# A nanobody against a bacterial peptidyl-prolyl cis-trans isomerase

The target is a bacterial peptidyl-prolyl cis-trans isomerase: MSIVNANSVISIHYTLRNEEGETLDSSEGQQPLNYLHGAGNIIPGLENALAGLNTGDSFSVTVQPEQGYGELNPDMIQKVPRSAFEGFEGELVAGMPLTASGANGETMNVTIIEVDDEHVTVNGNHPLAGMVLCFSGTVEAVREATSEELEHGHAH

The starting nanobody, numbered sequentially along its chain: EVQLVESGGGLVQPGGSLRLSCAASGRTISGYDMGWFRQAPGQEREFVALIESIGGSTDYSDSAKGRFTISRDNAKNTVYLQMNSLKPEDTGVYFCAAKRPVMNRFTYWGQGTQVTVSS

The two are predicted to dock like this:
């Protein structure tokens, strides 16, 4: 019997979709994803949902943002004066990646959401922040981790 | 299985530029987060840059910000690191790495390419 638990290396095939059903990532047509269970090597919502499954089991799990890539941080969505982009050649358009000075004075990578005459609205969140994640798939294999994998904290 | 091969390293004077390439094989990189790490002699491997597969966002270490740019060309299955304004502190072996977005750790690693910045 091969049960997903701590100190096991798990192989899964999966498809990740958003709530609208759009595929964001999938292992289909590729090698299964391998990971050391119980070591925090995959997002917590998926790891928790896979615990206790057996080889051959199917899964369908909805992961809320706090157990995925995090909740949207509104402090990372900011209206910034266009003067903060002095020296930028060309047009500022929505969807454009940029380096900007944040409210803390540090530079950061952001994506433009909106541009108007006086301001640029930028988003510094992870692209999947605030997103509900829908995983489906199958546990392909479960094996005991080697002592080296346990010592290193990840599958080889 | 993803296999990664770095190239483009070499000897360069301070203030110079290099462009590193990471050619991937076995799988397309379009579904992978890609990163660059470096290791100086006697030091631990350190993060340099990340480009995510979903959304295409990038992240950089403090030492790389403003000088280095990571990019990807999914059609050529290749990731690049453009390194400008190089300093002796940038000397080290540069590794390309890949992971699935769901992973919290990089799982595939190249063998590295040497970058030496000295007069």
């Amino acid at each position: 019997m091969s049960i997903v638990n701590a100190n096991s290396v798990i192989s899964i095939h999966y498809t990740l979709r958003n709530e609208e059903g759009e595929t964001l990532d999938s292992s289909e047509g590729q090698q299964p994803l391998n990971y050391l269970h119980g070591a925090g090597n995959i997002i917590p919502g998926l790891e928790n949902a896979l615990a206790g499954l057996n080889t051959g089991d199917s899964f369908s799990v909805t992961v809320q943002p706090e157990q995925g890539y995090g909740e949207l941080n509104p402090d990372m969505i900011q209206k910034v004066p266009r003067s903060a982009f002095e020296g930028f050649e060309g047009e500022l358009v929505a969807g454009m990646p940029l380096t900007a000075s944040g409210a803390n004075g540090e530079t950061m990578n952001v994506t433009i959401i909106e541009v108007d005459d006086e301001h640029v609205t930028v988003n510094g969140n992870h692209p999947l922040a605030g997103m509900v994640l829908c995983f489906s798939g199958t546990v392909e294999a479960v094996r005991e981790a080697t002592s080296e994998e346990l010592e290193h904290g990840h599958a080889h | 299985e993803v296999q990664l091969v770095e190239s483009g390293g070499g000897l360069v004077q301070p203030g110079g530029s290099l462009r590193l390439s990471c050619a991937a094989s076995g799988r397309t990189i379009s579904g992978y987060d890609m990163g660059w790490f470096r290791q100086a002699p006697g030091q631990e491997r350190e993060f340099v840059a990340l480009i995510e597969s979903i959304g295409g966002s990038t992240d950089y270490s403090d030492s790389a910000k403003g000088r280095f740019t990571i990019s990807r060309d999914n059609a050529k299955n290749t990731v690049y690191l453009q390194m400008n304004s190089l300093k002796p502190e940038d000397t080290g072996v540069y590794f390309c790495a890949a992971k699935r977005p769901v992973m919290n750790r990089f799982t595939y690693w190249g063998q590295g390419t040497q970058v030496t910045v000295s007069s």

All structures and binding effects here are model predictions, not experimental observations.

## Position 54 and the CDR3 loop

What does I54V do in the binder's CDR2? It ranks worse than the starting design, which remains the reference, the best design so far. Ile54 rests against the target's Leu24 and Leu128, whereas valine touches Pro127 instead. One carbon shorter, it probably cannot cover the leucines as isoleucine does.

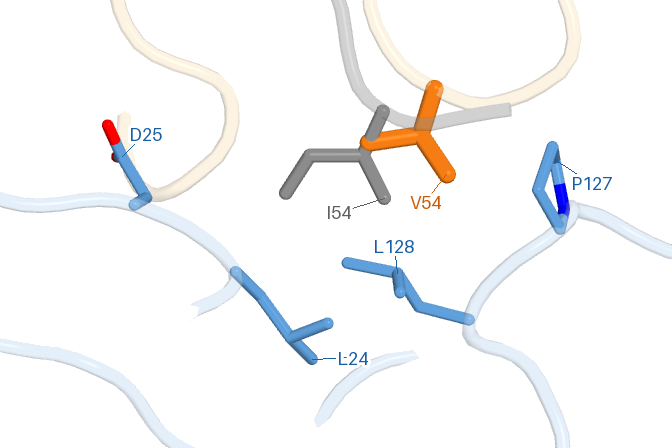
I54V near target Leu24, Pro127 and Leu128, with the old side chain gray, the new one orange and the target's residues blue. Here and below, any dashes link polar atoms that lie close in one sampled model; the discussion ignores those that don't recur across predictions.

How do M103F and R105W fare together in CDR3? They are predicted to be highly damaging. In the reference, Met103 lies among the target's Leu33, Tyr35, Asn41 and Ile42, and Arg105 meets Asn41 and His154. The variant cannot be placed reliably on the target. Rigid rings may fit poorly where flexible chains sat, but neither change can be blamed separately.

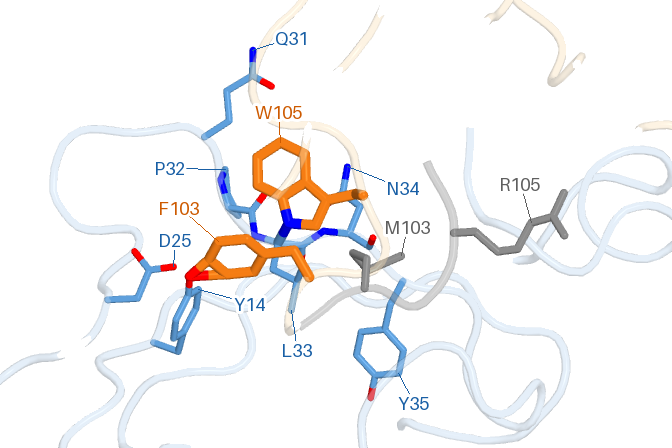
M103F and R105W, with target residues including Leu33, Asn34 and Tyr35.

What about P101V with N104Y? This pair ranks far worse. The binder's Pro101 sits against the target's Asp25 and hydrogen-bonds through its backbone to Tyr69, while binder Asn104 bonds to the target backbone from Gly40 to Ile42. No dependable binding arrangement emerges for the variant, so a loosened loop or an oversized tyrosine are only possible explanations.

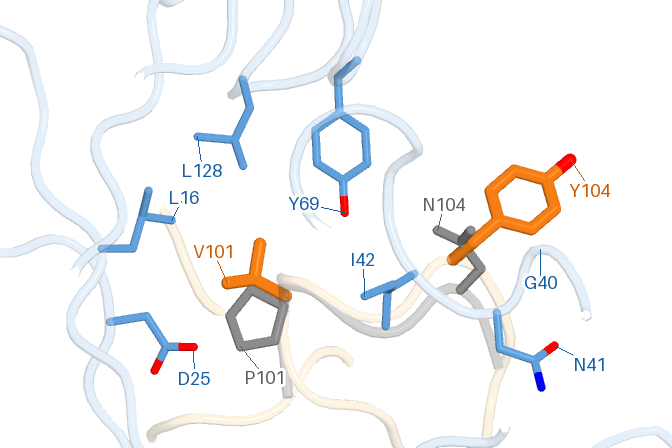
P101V and N104Y near target Asp25, Gly40, Asn41, Ile42 and Tyr69.

Can leucine stand in for arginine in R100L? The result is a large predicted loss. Binder Arg100 forms a salt bridge with the target's Asp25, hydrogen-bonds to Gln30 and the Ser26 backbone, and leans on Leu33. A leucine side chain can supply none of the polar bonds, which probably explains why the variant's position on the target becomes uncertain.

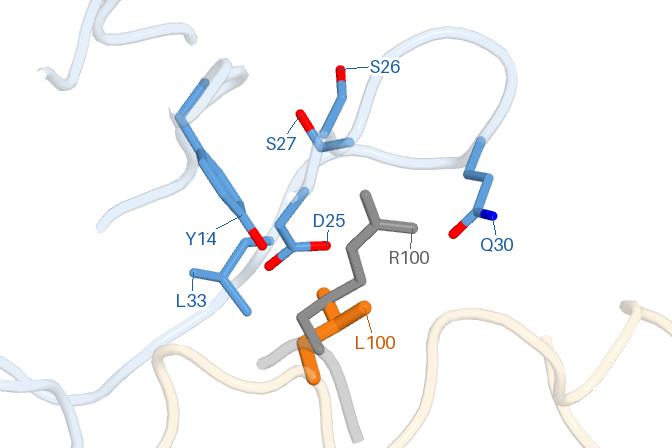
R100L beside target Asp25, Ser26, Gln30 and Leu33.

## Position 55 and the tip of CDR3

What happens when G55Y adds a side chain to CDR2? The variant outperforms the starting design in silico and becomes the reference. Glycine only grazes the target's Pro127, while tyrosine lies against both Pro127 and Leu128. Covering this nonpolar surface appears to outweigh the loss of a hydrogen bond between the binder's Val102 backbone and target Tyr69.

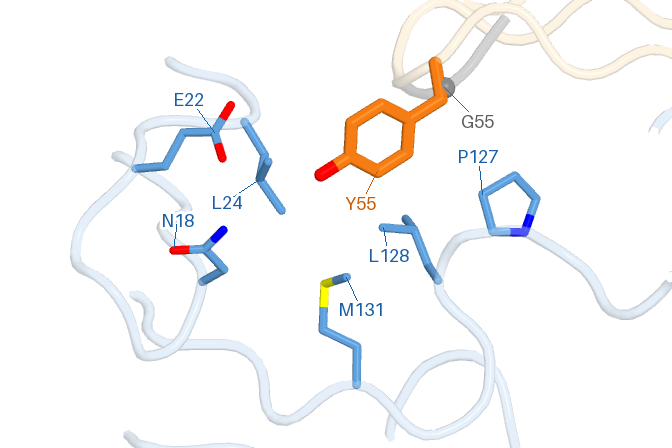
G55Y near target Leu24, Pro127, Leu128 and Met131.

Does V102I make a difference? It is predicted to be tolerated, ranking about level with the reference, and valine stays. Both residues touch the target's Leu33 and Phe135 and bond backbone to backbone with Ile43. Isoleucine reaches Tyr14 but stops nestling against Ile43, apparently an even trade within a hydrophobic pocket.

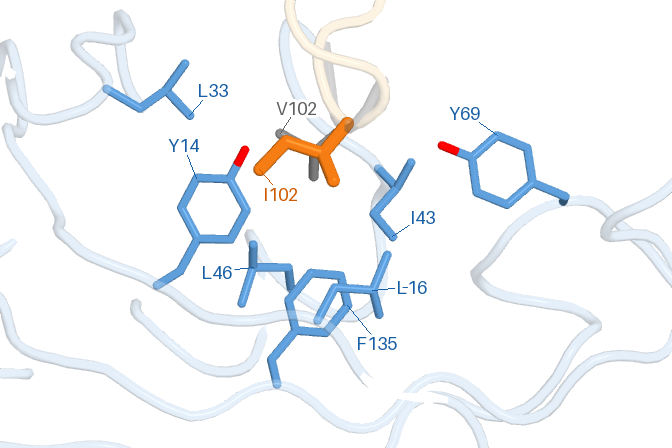
V102I among target Tyr14, Leu33, Ile43 and Phe135.

What follows from N104P with R105N? Together they are predicted to weaken binding greatly. Proline still touches the target's Asn41 and Ile42 but, having no hydrogen-bond donor, loses the bonds that Asn104 made there. Binder Asn105 gives up His154 and hardly reaches Asn41.

Elsewhere, binder Tyr55 leaves target Leu128 and binder Met103 leaves target Tyr35. New contacts with the target's Pro127, Thr107 and Tyr69 evidently do not compensate.

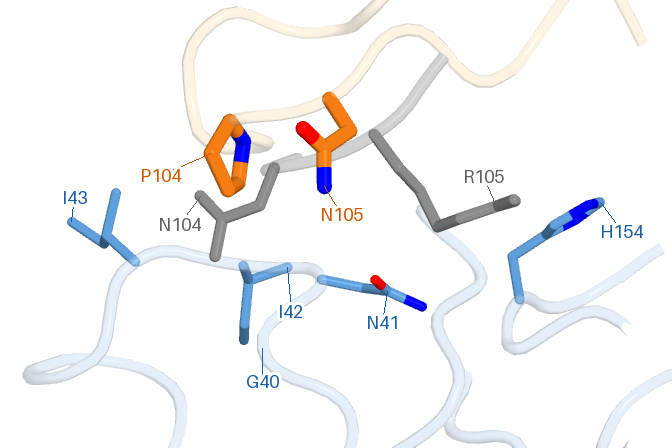
N104P and R105N beside target Gly40, Asn41, Ile42 and His154.

What does removing the hydroxyl with Y55F do? The variant ranks about the same, so tyrosine is kept. Phenylalanine preserves the contacts with the target's Pro127 and Leu128 and adds Met131. This suggests that the ring does the useful work and the hydroxyl matters little.

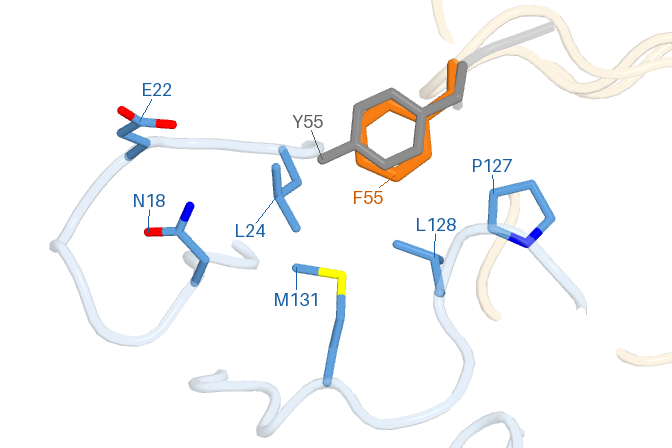
Y55F near target Pro127, Leu128 and Met131.

And Y55D at the same position? It underperforms the reference in silico. Aspartate still touches the target's Pro127 but no longer Leu128. A short, charged side chain is probably a poor substitute for a broad ring on this nonpolar patch.

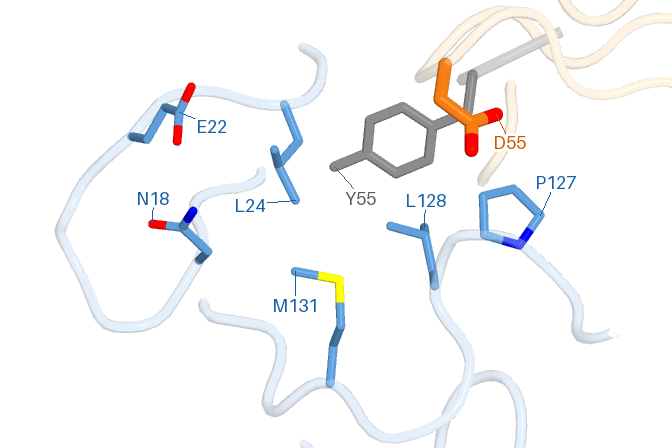
Y55D near target Leu24, Pro127 and Leu128.

## CDR2 and the arginines of CDR3

How does S57L in CDR2 combine with R100K in CDR3? The pair is a predicted loss. Leucine keeps the serine's contact with the target's Pro127 and extends to Asn109 and His126. Lysine retains the links to target Asp25, Ser26, Gln30 and Leu33, but lacks the hydrogen bond to Tyr14 that arginine makes in this reference. Arginine's wider head may suit the site better, though the leucine could also be responsible.

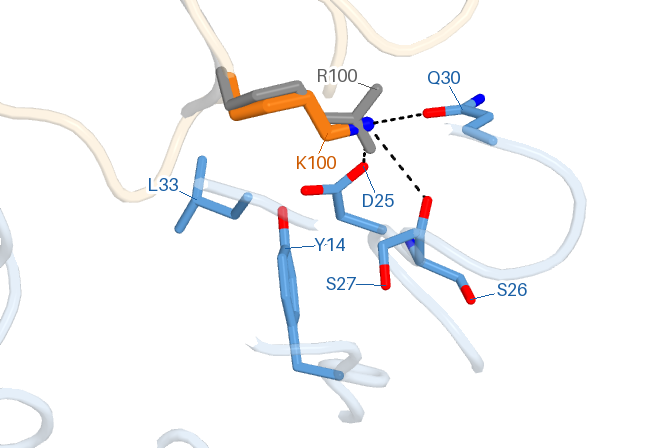
R100K beside target Tyr14, Asp25, Ser26 and Gln30.

What is the effect of Y55P? It ranks far worse than the reference. Proline makes no consistent contact with the target, giving up Pro127 and Leu128, and the neighboring binder residue Ile54 loses target Leu24. Proline's restricted backbone may reshape CDR2, spreading the effect beyond its own position.

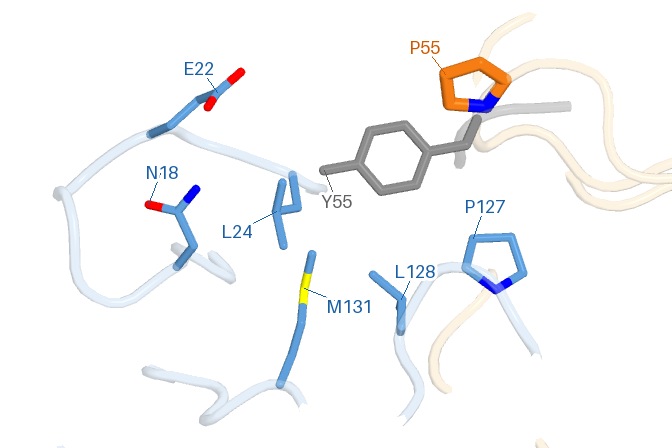
Y55P with target Leu24, Pro127 and Leu128.

Where does Y55L with R105T land? This variant is predicted to weaken binding. Leucine touches the target's Pro127 but misses Leu128. Threonine only brushes target Asn41 and loses His154, which arginine both contacted and hydrogen-bonded. Each replacement has less reach, so either or both may account for the result.

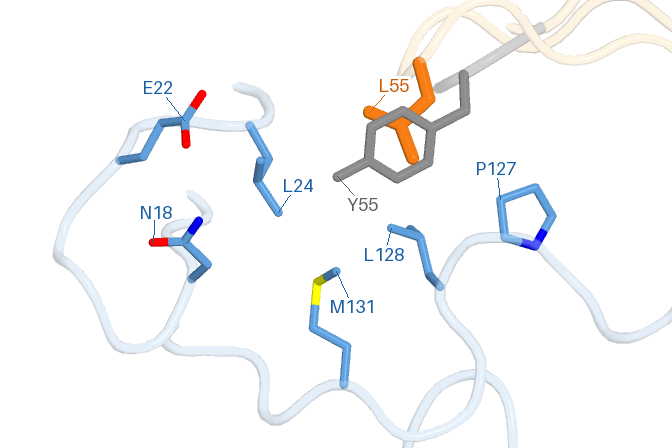
Y55L near target Pro127, Leu128 and Met131.

What do I54T and T58K do within CDR2? They underperform in silico by a wide margin. Threonine at 54 still meets the target's Leu24 and Leu128, although it brings a polar group to them. Lysine at 58 loses the hydrogen bond to target Asn109 and scarcely touches it, while binder Glu52 gains contact with target Pro127. These modest shifts do not fully explain so large a drop.

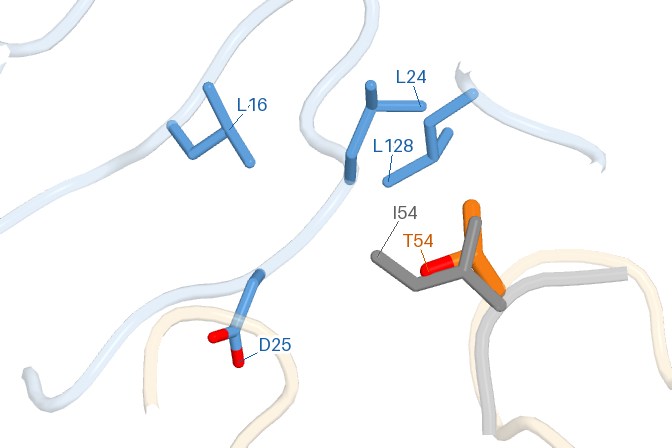
I54T near target Leu16, Leu24 and Leu128.

How about E52R with T58N, also in CDR2? The combination is predicted to be advantageous and becomes the reference. Arginine hydrogen-bonds to and lies against the target's His126, as glutamate did, and also reaches Pro127. Binder Tyr55 now touches target Leu24 as well.

Asparagine at 58 gives up the hydrogen bond to target Asn109 and makes only a glancing contact, so that bond seems dispensable here. Broader coverage by CDR2 is a plausible source of the gain, but neither change is tested alone.

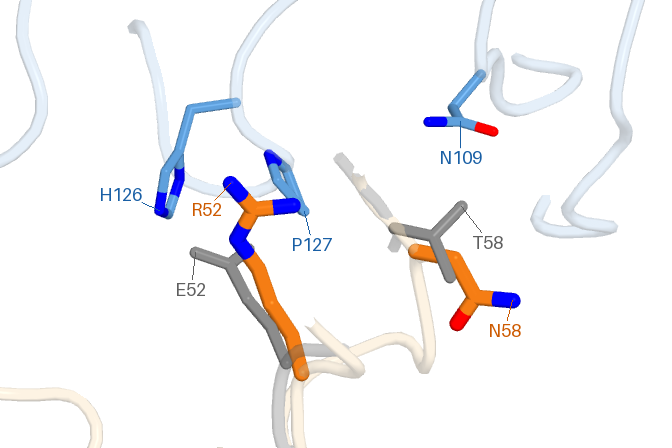
E52R and T58N near target Asn109, His126 and Pro127.

## CDR1, CDR3 and the target's leucine patch

What comes of R27A in CDR1 with N104T in CDR3? The variant ranks better, and both changes are carried into the reference. Arg27 lay against the target's Gln30 and Gln31, whereas alanine just skims Gln30, so those contacts appear unnecessary.

Threonine at 104 keeps the hydrogen bond to the target's Gly40 backbone, the backbone pairing with Asn41, and contact with Asn41 and Ile42. Its other bond moves from the backbone of Ile42 to that of Asn41. A small polar residue seems to suit this spot, but the contacts do not show which change brings the gain.

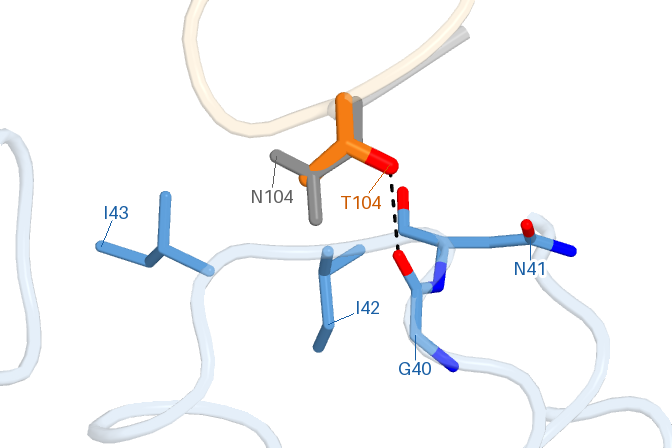
N104T beside target Gly40, Asn41 and Ile42.

How does the binder respond to R100P with R105N? The pair is predicted to be severely damaging. Proline keeps contact with the target's Leu33 but loses the Asp25 salt bridge and the Ser26 hydrogen bond. Position 105 trades target His154 for Asn41, and binder Val102 picks up target Tyr14. Losing the charge at 100 is a likely cause, in line with R100L, though the second change may contribute.

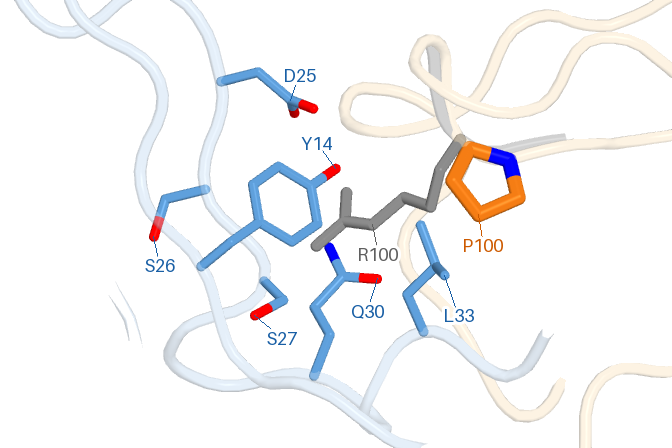
R100P near target Asp25, Ser26 and Leu33.

What does M103L do on its own? It is predicted to weaken binding sharply. Methionine spans the target's Leu33, Tyr35, Asn41 and Ile42, while leucine retains only Leu33. Over in CDR2, binder Arg52 also loses its hold on target His126. Hydrophobicity alone seems insufficient here, and the site probably favors methionine's long, unbranched shape.

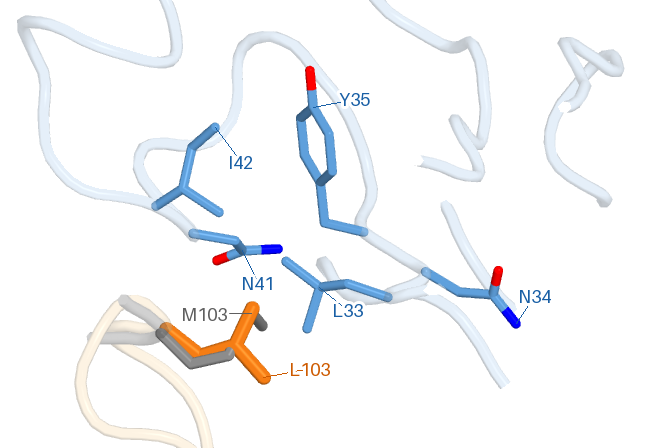
M103L among target Leu33, Tyr35, Asn41 and Ile42.

What happens with I54S? It is a large predicted loss, and the reference is unchanged. Serine makes only faint contact with the target's Leu24 and none with Leu128. Binder Arg52 also leaves target His126, and binder Arg105 leaves target His154. Taken with the valine and threonine variants, this suggests that isoleucine's nonpolar bulk helps seat the binder.

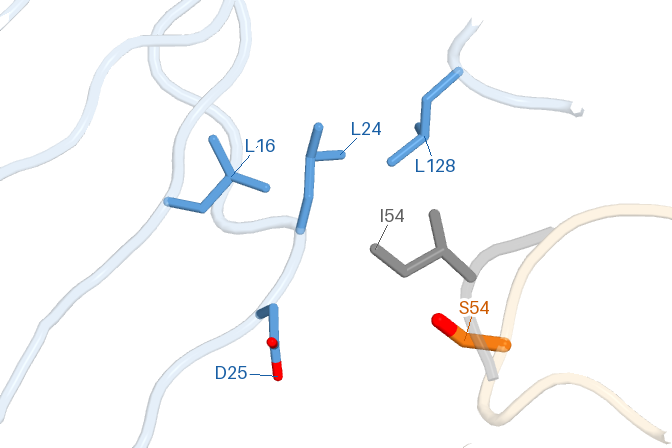
I54S near target Leu16, Leu24 and Leu128.

## The whole interface

The best design overall carries R27A, E52R, G55Y, T58N and N104T: EVQLVESGGGLVQPGGSLRLSCAASGATISGYDMGWFRQAPGQEREFVALIRSIYGSNDYSDSAKGRFTISRDNAKNTVYLQMNSLKPEDTGVYFCAAKRPVMTRFTYWGQGTQVTVSS

It ranks far better than the starting design, and its interface is predicted with confidence. Besides the contacts already described, binder Asp59 hydrogen-bonds to target Asn109, and the framework's Lys65 to the backbone of target Thr107.

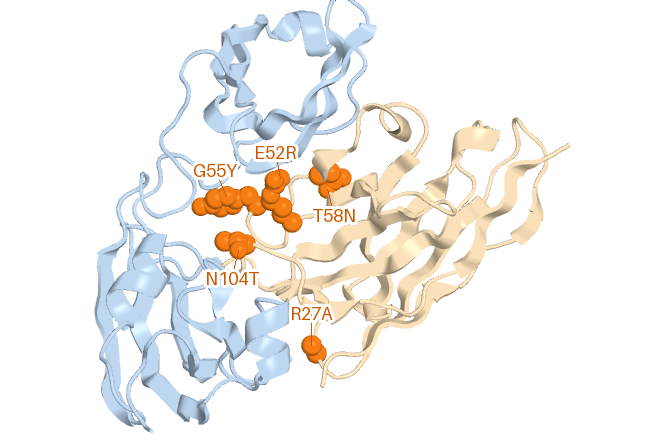
The final complex, with the target pale blue, the binder pale orange and the side chains that differ from the start as orange spheres.

What does this target want from a binder? In CDR3, the predictions favor arginine at 100 facing the target's Asp25 and Ser26, valine or isoleucine at 102 in the pocket by Leu33 and Phe135, and methionine at 103 reaching Tyr35 and Ile42. They favor a small hydrogen-bonding residue at 104, threonine or asparagine, against the target backbone around Asn41. Binder Pro101 and Arg105 are reasonable to keep, although they are only ever changed alongside other residues.

In CDR2, the predictions favor isoleucine at 54 and an aromatic ring at 55, covering the nonpolar patch formed by the target's Leu24, Pro127 and Leu128. Arginine at 52, beside target His126, is favored in combination with asparagine at 58. The long side chain at binder position 27 appears expendable.

The predictions argue against removing the charge at 100, putting leucine at 103, shrinking residue 54, or placing aspartate or proline at 55. Variants with proline at 100 or 104, or with aromatic rings at 103 to 105, also rank far worse, though only as parts of paired changes.